Recognition of an ANTAR domain-containing protein by a nanobody

The target is an ANTAR domain-containing protein from Paraburkholderia.

Target sequence, possibly a single domain of the protein: MTETTVTRKSKWRSRNSKASRARERYIERLEQKQAKGRVIQQATRIVMDSRGMSEEDAYQLLRTQAMLKREQIETVAGEIVKAHETLSF

Starting nanobody sequence (both chains are numbered sequentially, with no antibody scheme): EVQLVESGGGLVQAGGSLRLSCVASGIGASLEFMAWYRQPPGNERDWVATIGPSSTNYADSVKGRFTVSRDNAKNTLYLQMNSLEPEDTATYYCWDILRNIWGQGTLVTVSS

All structures here are predicted, and every binding outcome is computed from them, not measured.

Step 1. The mutation p.Phe33Tyr, in the nanobody's CDR1, is expected to give a weaker binder. The original phenylalanine lies against Met53, Asp57, Gln60 and Leu61 of the target, whereas the tyrosine variant cannot be placed on the target reliably. An added hydroxyl may be awkward on this partly hydrophobic surface, although there are no new contacts against which to check that idea. The starting design remains the parent sequence.

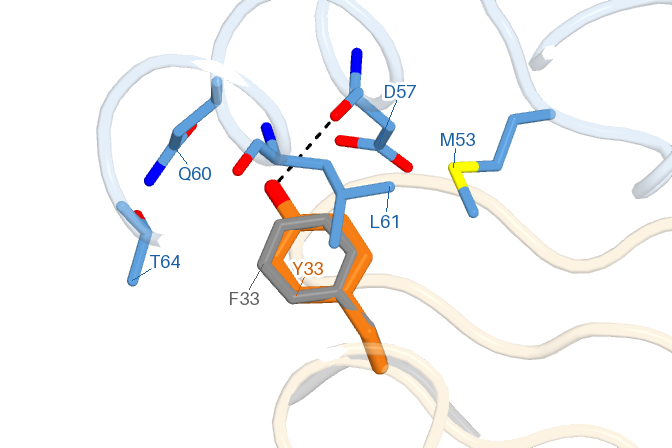
The site of p.Phe33Tyr with target Met53, Asp57, Gln60, Leu61 and Thr64, showing the old side chain in gray, the new one in orange and target residues in blue. Dashes in these pictures mark polar contacts in a single prediction; a bond that most other predictions lack is treated as absent in the text.

Step 2. With p.Thr50Leu in CDR2, predicted affinity falls. The threonine hydrogen-bonds to the backbone of target Arg51 and fits against target Arg51, Gly52 and Met53. Leucine still touches Arg51 and Met53, but its side chain cannot form the bond. Elsewhere, binder Trp47 loses target Gly52, binder Ser55 loses its hydrogen bond to target Ser54, and binder Ile97 loses target Arg51. A larger, nonpolar group here seems both to remove a polar anchor and to unsettle its neighbors, and threonine is retained.

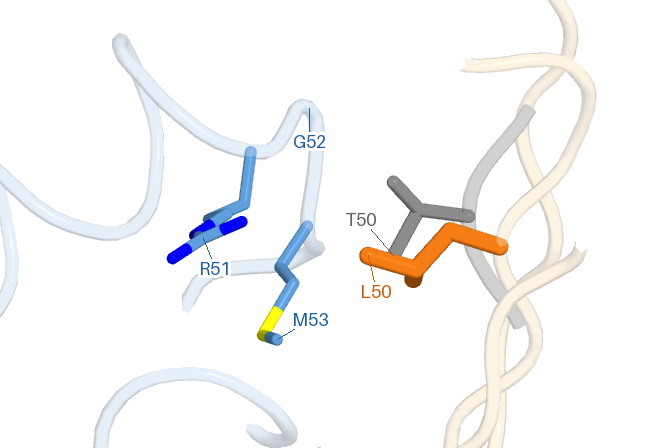
The mutation p.Thr50Leu beside target Arg51, Gly52 and Met53.

Step 3. The CDR2 pair p.Gly52Lys/p.Asn57Leu is strongly disfavored by the calculation. In the parent sequence, binder Gly52 only grazes target Asp57, while binder Asn57 rests on target Gly52 and hydrogen-bonds to its backbone. The variant has no dependable bound arrangement. Lysine may need more room than the glycine site offers, and leucine lacks the amide that suits a backbone partner, but the two effects cannot be separated. Neither mutation is kept.

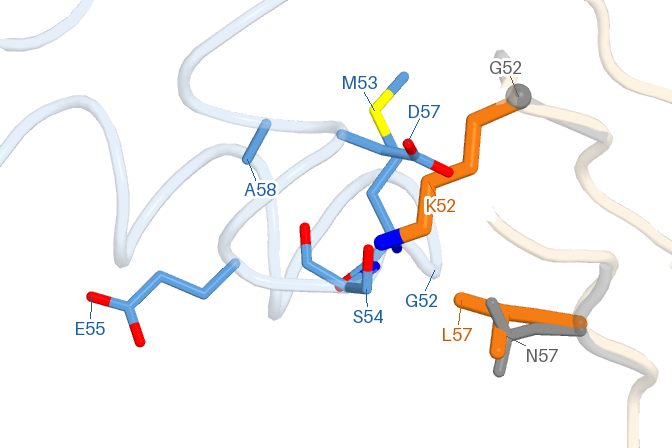
The p.Gly52Lys/p.Asn57Leu variant laid onto the parent's pose, with target residues Gly52 through Ala58.

Step 4. Predicted binding is also much weaker for p.Gly52Phe/p.Ser54Thr, both in CDR2. Binder Ser54 normally holds target Asp57 through backbone and side-chain hydrogen bonds, and binder Gly52 lies just within reach of the same aspartate. No trustworthy pose emerges after the change. Threonine preserves a hydroxyl, so the aromatic ring replacing glycine is the more obvious suspect, though the extra methyl at position 54 could also interfere. The parent sequence stands.

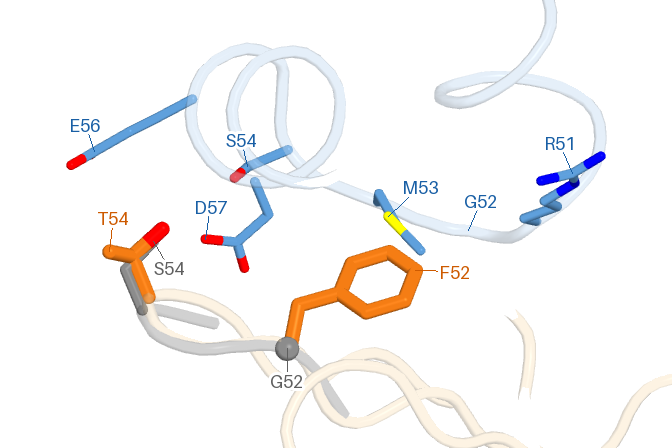
The p.Gly52Phe/p.Ser54Thr variant superimposed on the parent's pose, with target Arg51 through Ser54, Glu56 and Asp57.

Step 5. Made alone, p.Gly52Leu causes predicted affinity to fall sharply. The binder glycine's marginal contact with target Asp57 gives way to a complex that cannot be modelled with confidence. A side chain at this position is therefore enough to produce a large predicted loss. Glycine probably matters because it leaves space for CDR2 to approach the target, or because it permits a backbone shape that other residues resist, and it stays.

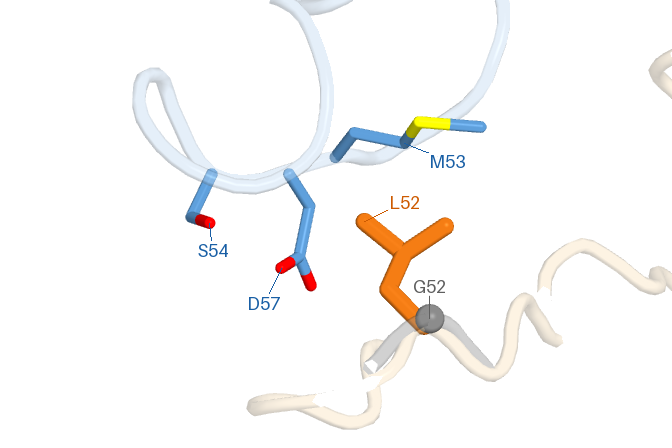
The p.Gly52Leu variant laid onto the parent's pose near target Met53, Ser54 and Asp57.

Step 6. The CDR1 mutation p.Ser30Asp leaves predicted binding essentially unchanged. Neither serine nor aspartate makes a persistent contact with the target, which plausibly explains why the new charge is tolerated. The backbone hydrogen bond from binder Leu98 to target Gln65 disappears from the model without an evident cost. The mutation is not carried forward.

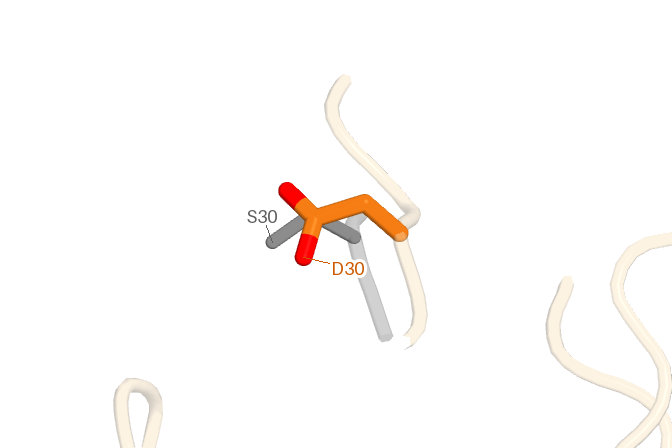
The site of p.Ser30Asp, with no target residue near enough to be drawn.

Step 7. The variant carrying p.Phe33Lys in CDR1 is expected to be a far weaker binder. The ring that covers target Met53, Asp57, Gln60 and Leu61 is gone, and the calculation finds no convincing placement for the variant. Lysine could in principle pair with the aspartate, but a flexible, charged chain is probably a poor substitute for a flat hydrophobic face against methionine and leucine. Phenylalanine remains.

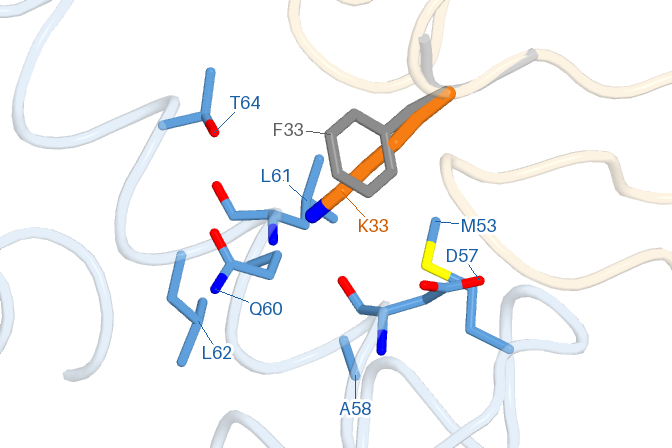
The p.Phe33Lys variant overlaid on the parent's pose, with target residues including Met53, Asp57, Gln60 and Leu61.

Step 8. Predicted affinity rises with p.Trp95Tyr in CDR3. Tryptophan simply leans on target Arg51, whereas tyrosine keeps that contact and adds a hydrogen bond to it. Binder Tyr37, in the framework, also gains a hydrogen bond to this arginine, although binder Thr50 gives up its packing against it. Arginine offers both a broad surface and hydrogen-bond donors, and a phenol can make use of both. The smaller ring may also let the arginine reach Tyr37. This variant becomes the parent sequence.

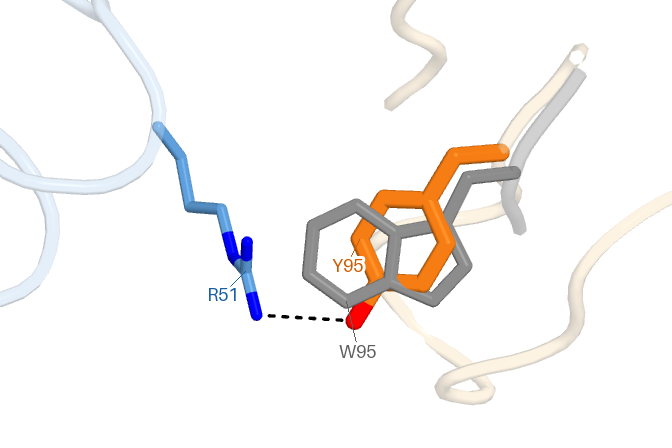
The mutation p.Trp95Tyr next to target Arg51.

Step 9. The combination p.Ser55Ala/p.Tyr95Gln, spanning CDR2 and CDR3, is disfavored by the calculation relative to the new parent. Alanine loses the serine's side-chain hydrogen bonds to target Ser54 and Asp57 but keeps the backbone bond to Asp57. Glutamine still hydrogen-bonds to target Arg51, without the packing that the ring supplies. Binder Tyr37 loses its bond to that arginine and binder Leu98 leaves target Leu68, while binder Phe33 regains contact with target Asp57. A hydrogen bond alone may be insufficient at position 95, though the paired change leaves this uncertain. Both mutations are set aside.

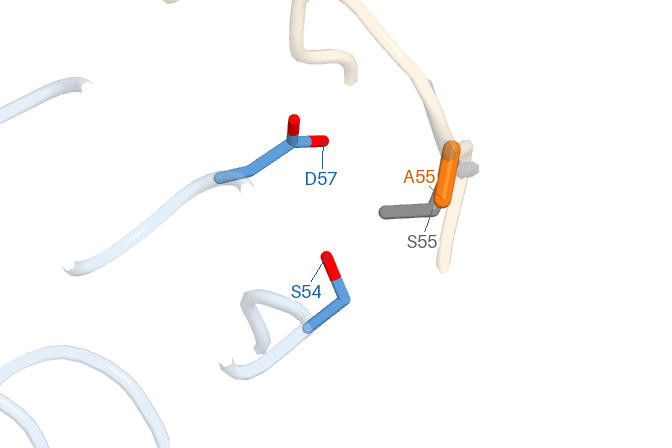
The mutation p.Ser55Ala with target Ser54 and Asp57.

Step 10. Tried in the Tyr95 background, p.Phe33Tyr again gives weaker predicted binding. This time the contacts can be compared: phenylalanine touches target Met53, Gln60 and Leu61, while tyrosine trades Gln60 for Asp57 and hydrogen-bonds to the backbone of Leu61. Binder Asn57 also stops resting on target Gly52. The new bond may not repay the cost of stripping water from the hydroxyl and shifting the ring to accommodate it. The parent sequence keeps Phe33.

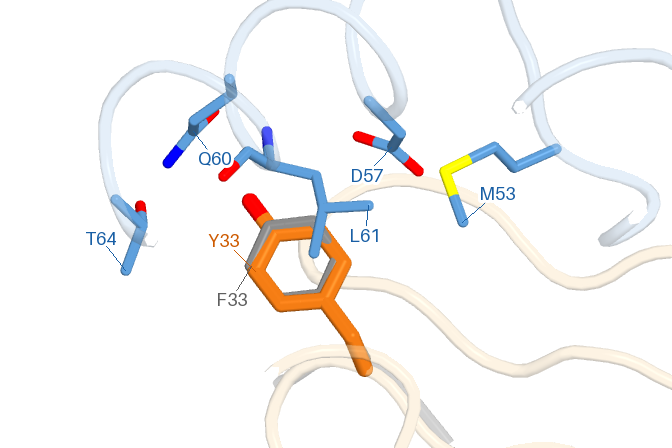
The mutation p.Phe33Tyr among target Met53, Asp57, Gln60, Leu61 and Thr64.

Step 11. For p.Phe33Leu/p.Pro53Tyr, in CDR1 and CDR2, predicted affinity falls steeply. Leucine retains target Met53 and Leu61 but no longer reaches Gln60. The tyrosine keeps the proline's contact with target Asp57, adds a backbone hydrogen bond to it and extends to target Gln60. Meanwhile, binder Ile97 loses target Leu61. Thinner coverage of the hydrophobic patch, or loss of the proline's restraint on the loop, could outweigh the added contacts. Neither mutation can be blamed alone, and neither is adopted.

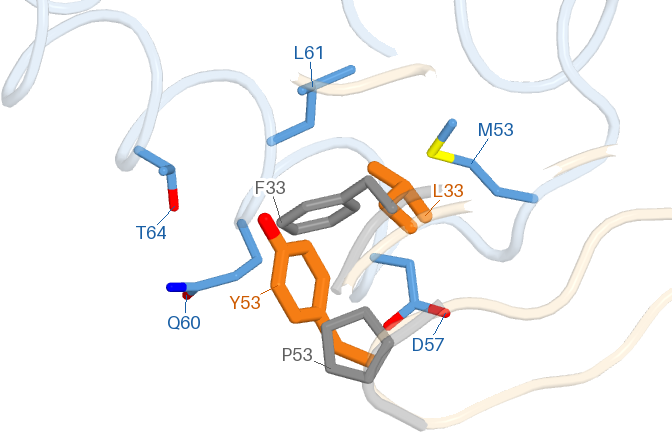
The pair p.Phe33Leu/p.Pro53Tyr with target Met53, Asp57, Gln60, Leu61 and Thr64.

Step 12. A much weaker binder is expected from p.Leu98Tyr in CDR3. Both side chains lie along target Leu61, Thr64, Gln65 and Leu68, and both residues make a backbone hydrogen bond to Gln65. The only contact lost is between binder Ile97 and target Leu61, so the contacts hardly explain the size of the effect. The compact aliphatic leucine may simply fit this helical face better than a long ring with a polar tip, and it is retained.

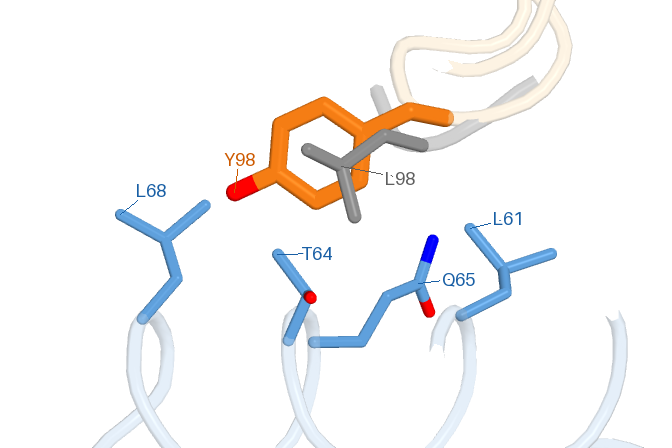
The mutation p.Leu98Tyr alongside target Leu61, Thr64, Gln65 and Leu68.

Step 13. The calculation strongly disfavors p.Asn57Asp in CDR2. The binder's asparagine sits against target Gly52, but the aspartate scarcely reaches it, and binder Phe33 picks up a contact with target Asp57. Since the two side chains are almost the same size, chemistry is the likelier cause. A carboxylate is costly to remove from water and cannot donate a hydrogen bond to the carbonyl groups of the target's loop. The parent sequence is unchanged.

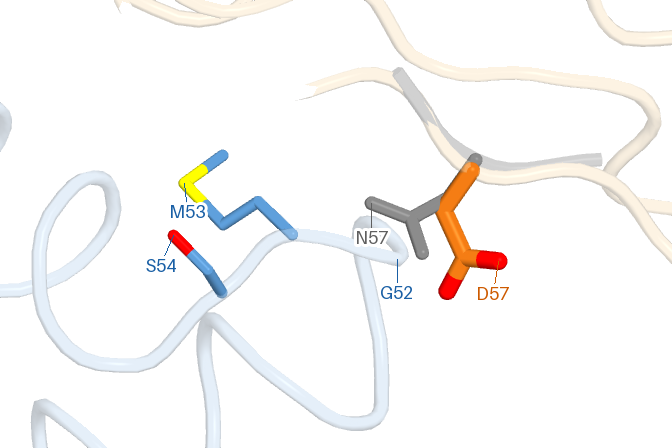
The mutation p.Asn57Asp near target Gly52, Met53 and Ser54.

Step 14. With p.Gly52Gln/p.Tyr95Arg, in CDR2 and CDR3, predicted binding is far weaker. The parent's glycine brushes target Asp57, and its tyrosine both touches and hydrogen-bonds to target Arg51. The variant yields no reliable complex. Glutamine may cause the same difficulty as other side chains at binder position 52, and the new arginine would bring a positive charge close to the target's own. Their shares of the loss are unknown, and the pair is dropped.

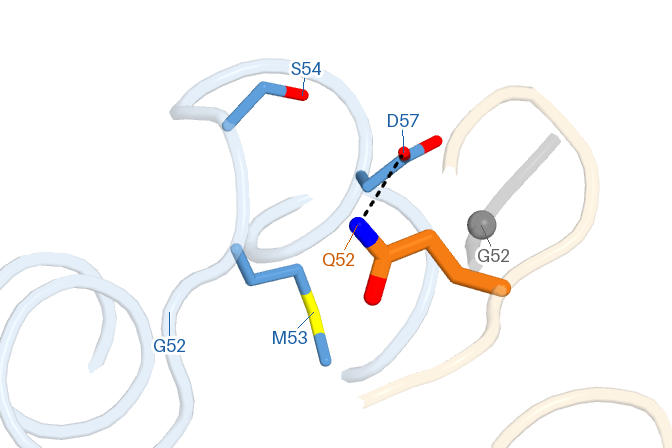
The site of p.Gly52Gln with target Gly52, Met53, Ser54 and Asp57.

Step 15. The CDR2 variant p.Thr50Ser/p.Ser55Ala is expected to be a stronger binder. Serine at position 50 preserves the threonine's hydrogen bond to the backbone of target Arg51 and its contact with target Gly52. Alanine at position 55 gives up the side-chain bonds to target Ser54 and Asp57 while keeping the backbone bond to Asp57. Binder Phe33 now reaches target Thr64, and binder Asn57 loses its packing against target Gly52. Trimming the two side chains may let the surfaces settle together more comfortably, but neither mutation can take the credit alone. The Ser55 hydroxyl appears dispensable here, which points tentatively to glutamine as the problem in step 9. Both mutations enter the parent sequence.

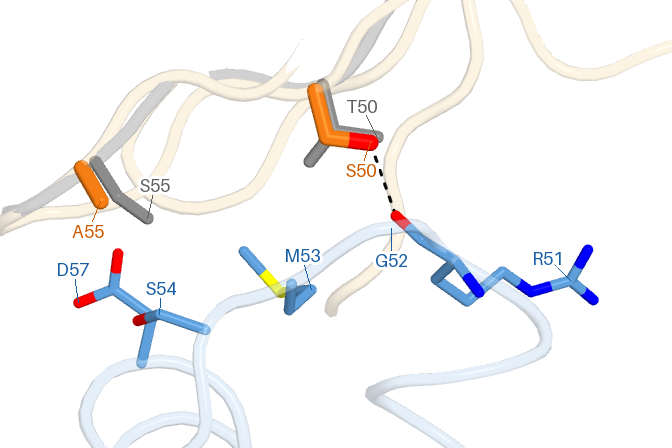
The pair p.Thr50Ser/p.Ser55Ala with target Arg51 through Ser54 and Asp57.

Step 16. Predicted affinity falls a long way with p.Ser50Asn/p.Ile97Thr, in CDR2 and CDR3. Asparagine hydrogen-bonds to the backbones of target Arg51 and Gly52 but lacks the serine's packing against Gly52. Threonine keeps the isoleucine's contacts with target Arg51 and Leu61 and loses Met53. In the framework, binder Trp47 gains a bond to the backbone of target Arg51, while binder Tyr37 loses one to the backbone of target Ser50. The new polar contacts may fail to compensate for reduced hydrophobic cover over the methionine, or asparagine may be too large for its site. Neither mutation is kept.

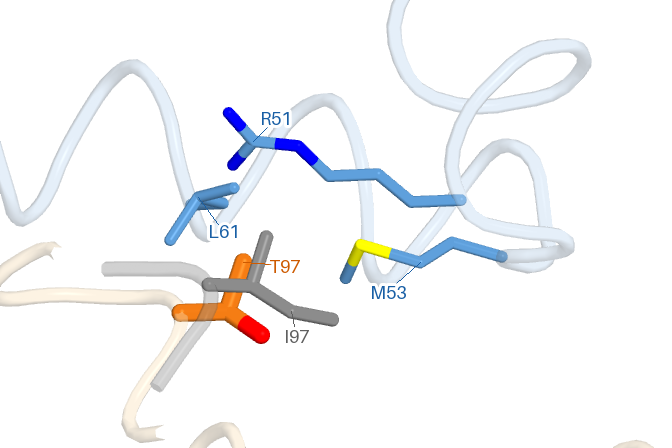
The mutation p.Ile97Thr with target Arg51, Met53 and Leu61.

Step 17. The mutation p.Asn100Thr in CDR3 makes no appreciable difference to predicted binding. Asparagine has only a glancing contact with target Arg51, and threonine has no lasting contact with the target at all. The position seems to lie at the margin of the interface, where this exchange has little to gain or lose. The parent sequence retains asparagine.

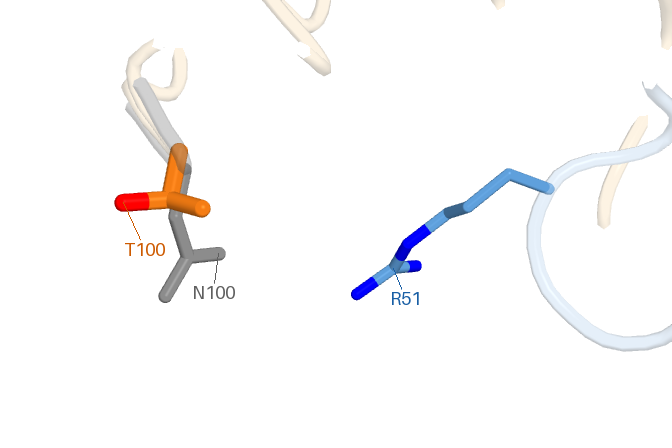
The mutation p.Asn100Thr with target Arg51.

The best design overall is the one formed in step 15, carrying p.Thr50Ser/p.Ser55Ala/p.Trp95Tyr. It is expected to be a much stronger binder than the starting nanobody, and its interface is modelled with moderate confidence.

Final sequence: EVQLVESGGGLVQAGGSLRLSCVASGIGASLEFMAWYRQPPGNERDWVASIGPSATNYADSVKGRFTVSRDNAKNTLYLQMNSLEPEDTATYYCYDILRNIWGQGTLVTVSS

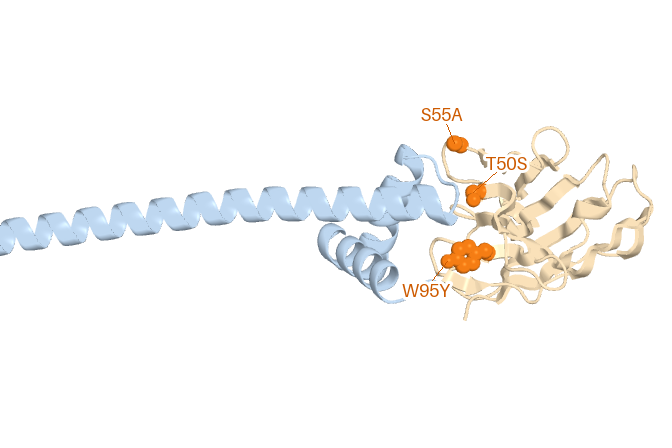
The whole final complex, with the target in pale blue, the binder in pale orange and the side chains changed by p.Thr50Ser/p.Ser55Ala/p.Trp95Tyr as orange spheres.

Against this target, the predictions favor a binder that covers the surface from Met53 to Leu68 with nonpolar side chains of closely matched shape. Binder Phe33 and Ile97 share target Met53 and Leu61, and binder Leu98 follows the helix from Leu61 to Leu68. Around target Arg51, they favor aromatic residues that can also hydrogen-bond, as binder Tyr95 and Tyr37 do, with binder Trp47 adding packing.

In CDR2, the predictions favor small or neutral residues. Binder Ser50 and Asn57 offer a hydroxyl and an amide to the target backbone at Arg51 and Gly52. Binder Pro53, Ser54 and the backbone of Ala55 gather around target Asp57, with glycine retained at binder position 52. The calculations argue against adding a side chain at that glycine, and against tyrosine or lysine at binder position 33, leucine at 50, a negative charge at 57 and tyrosine at 98. They also give no reason to add hydrogen bonds at the expense of a close hydrophobic fit.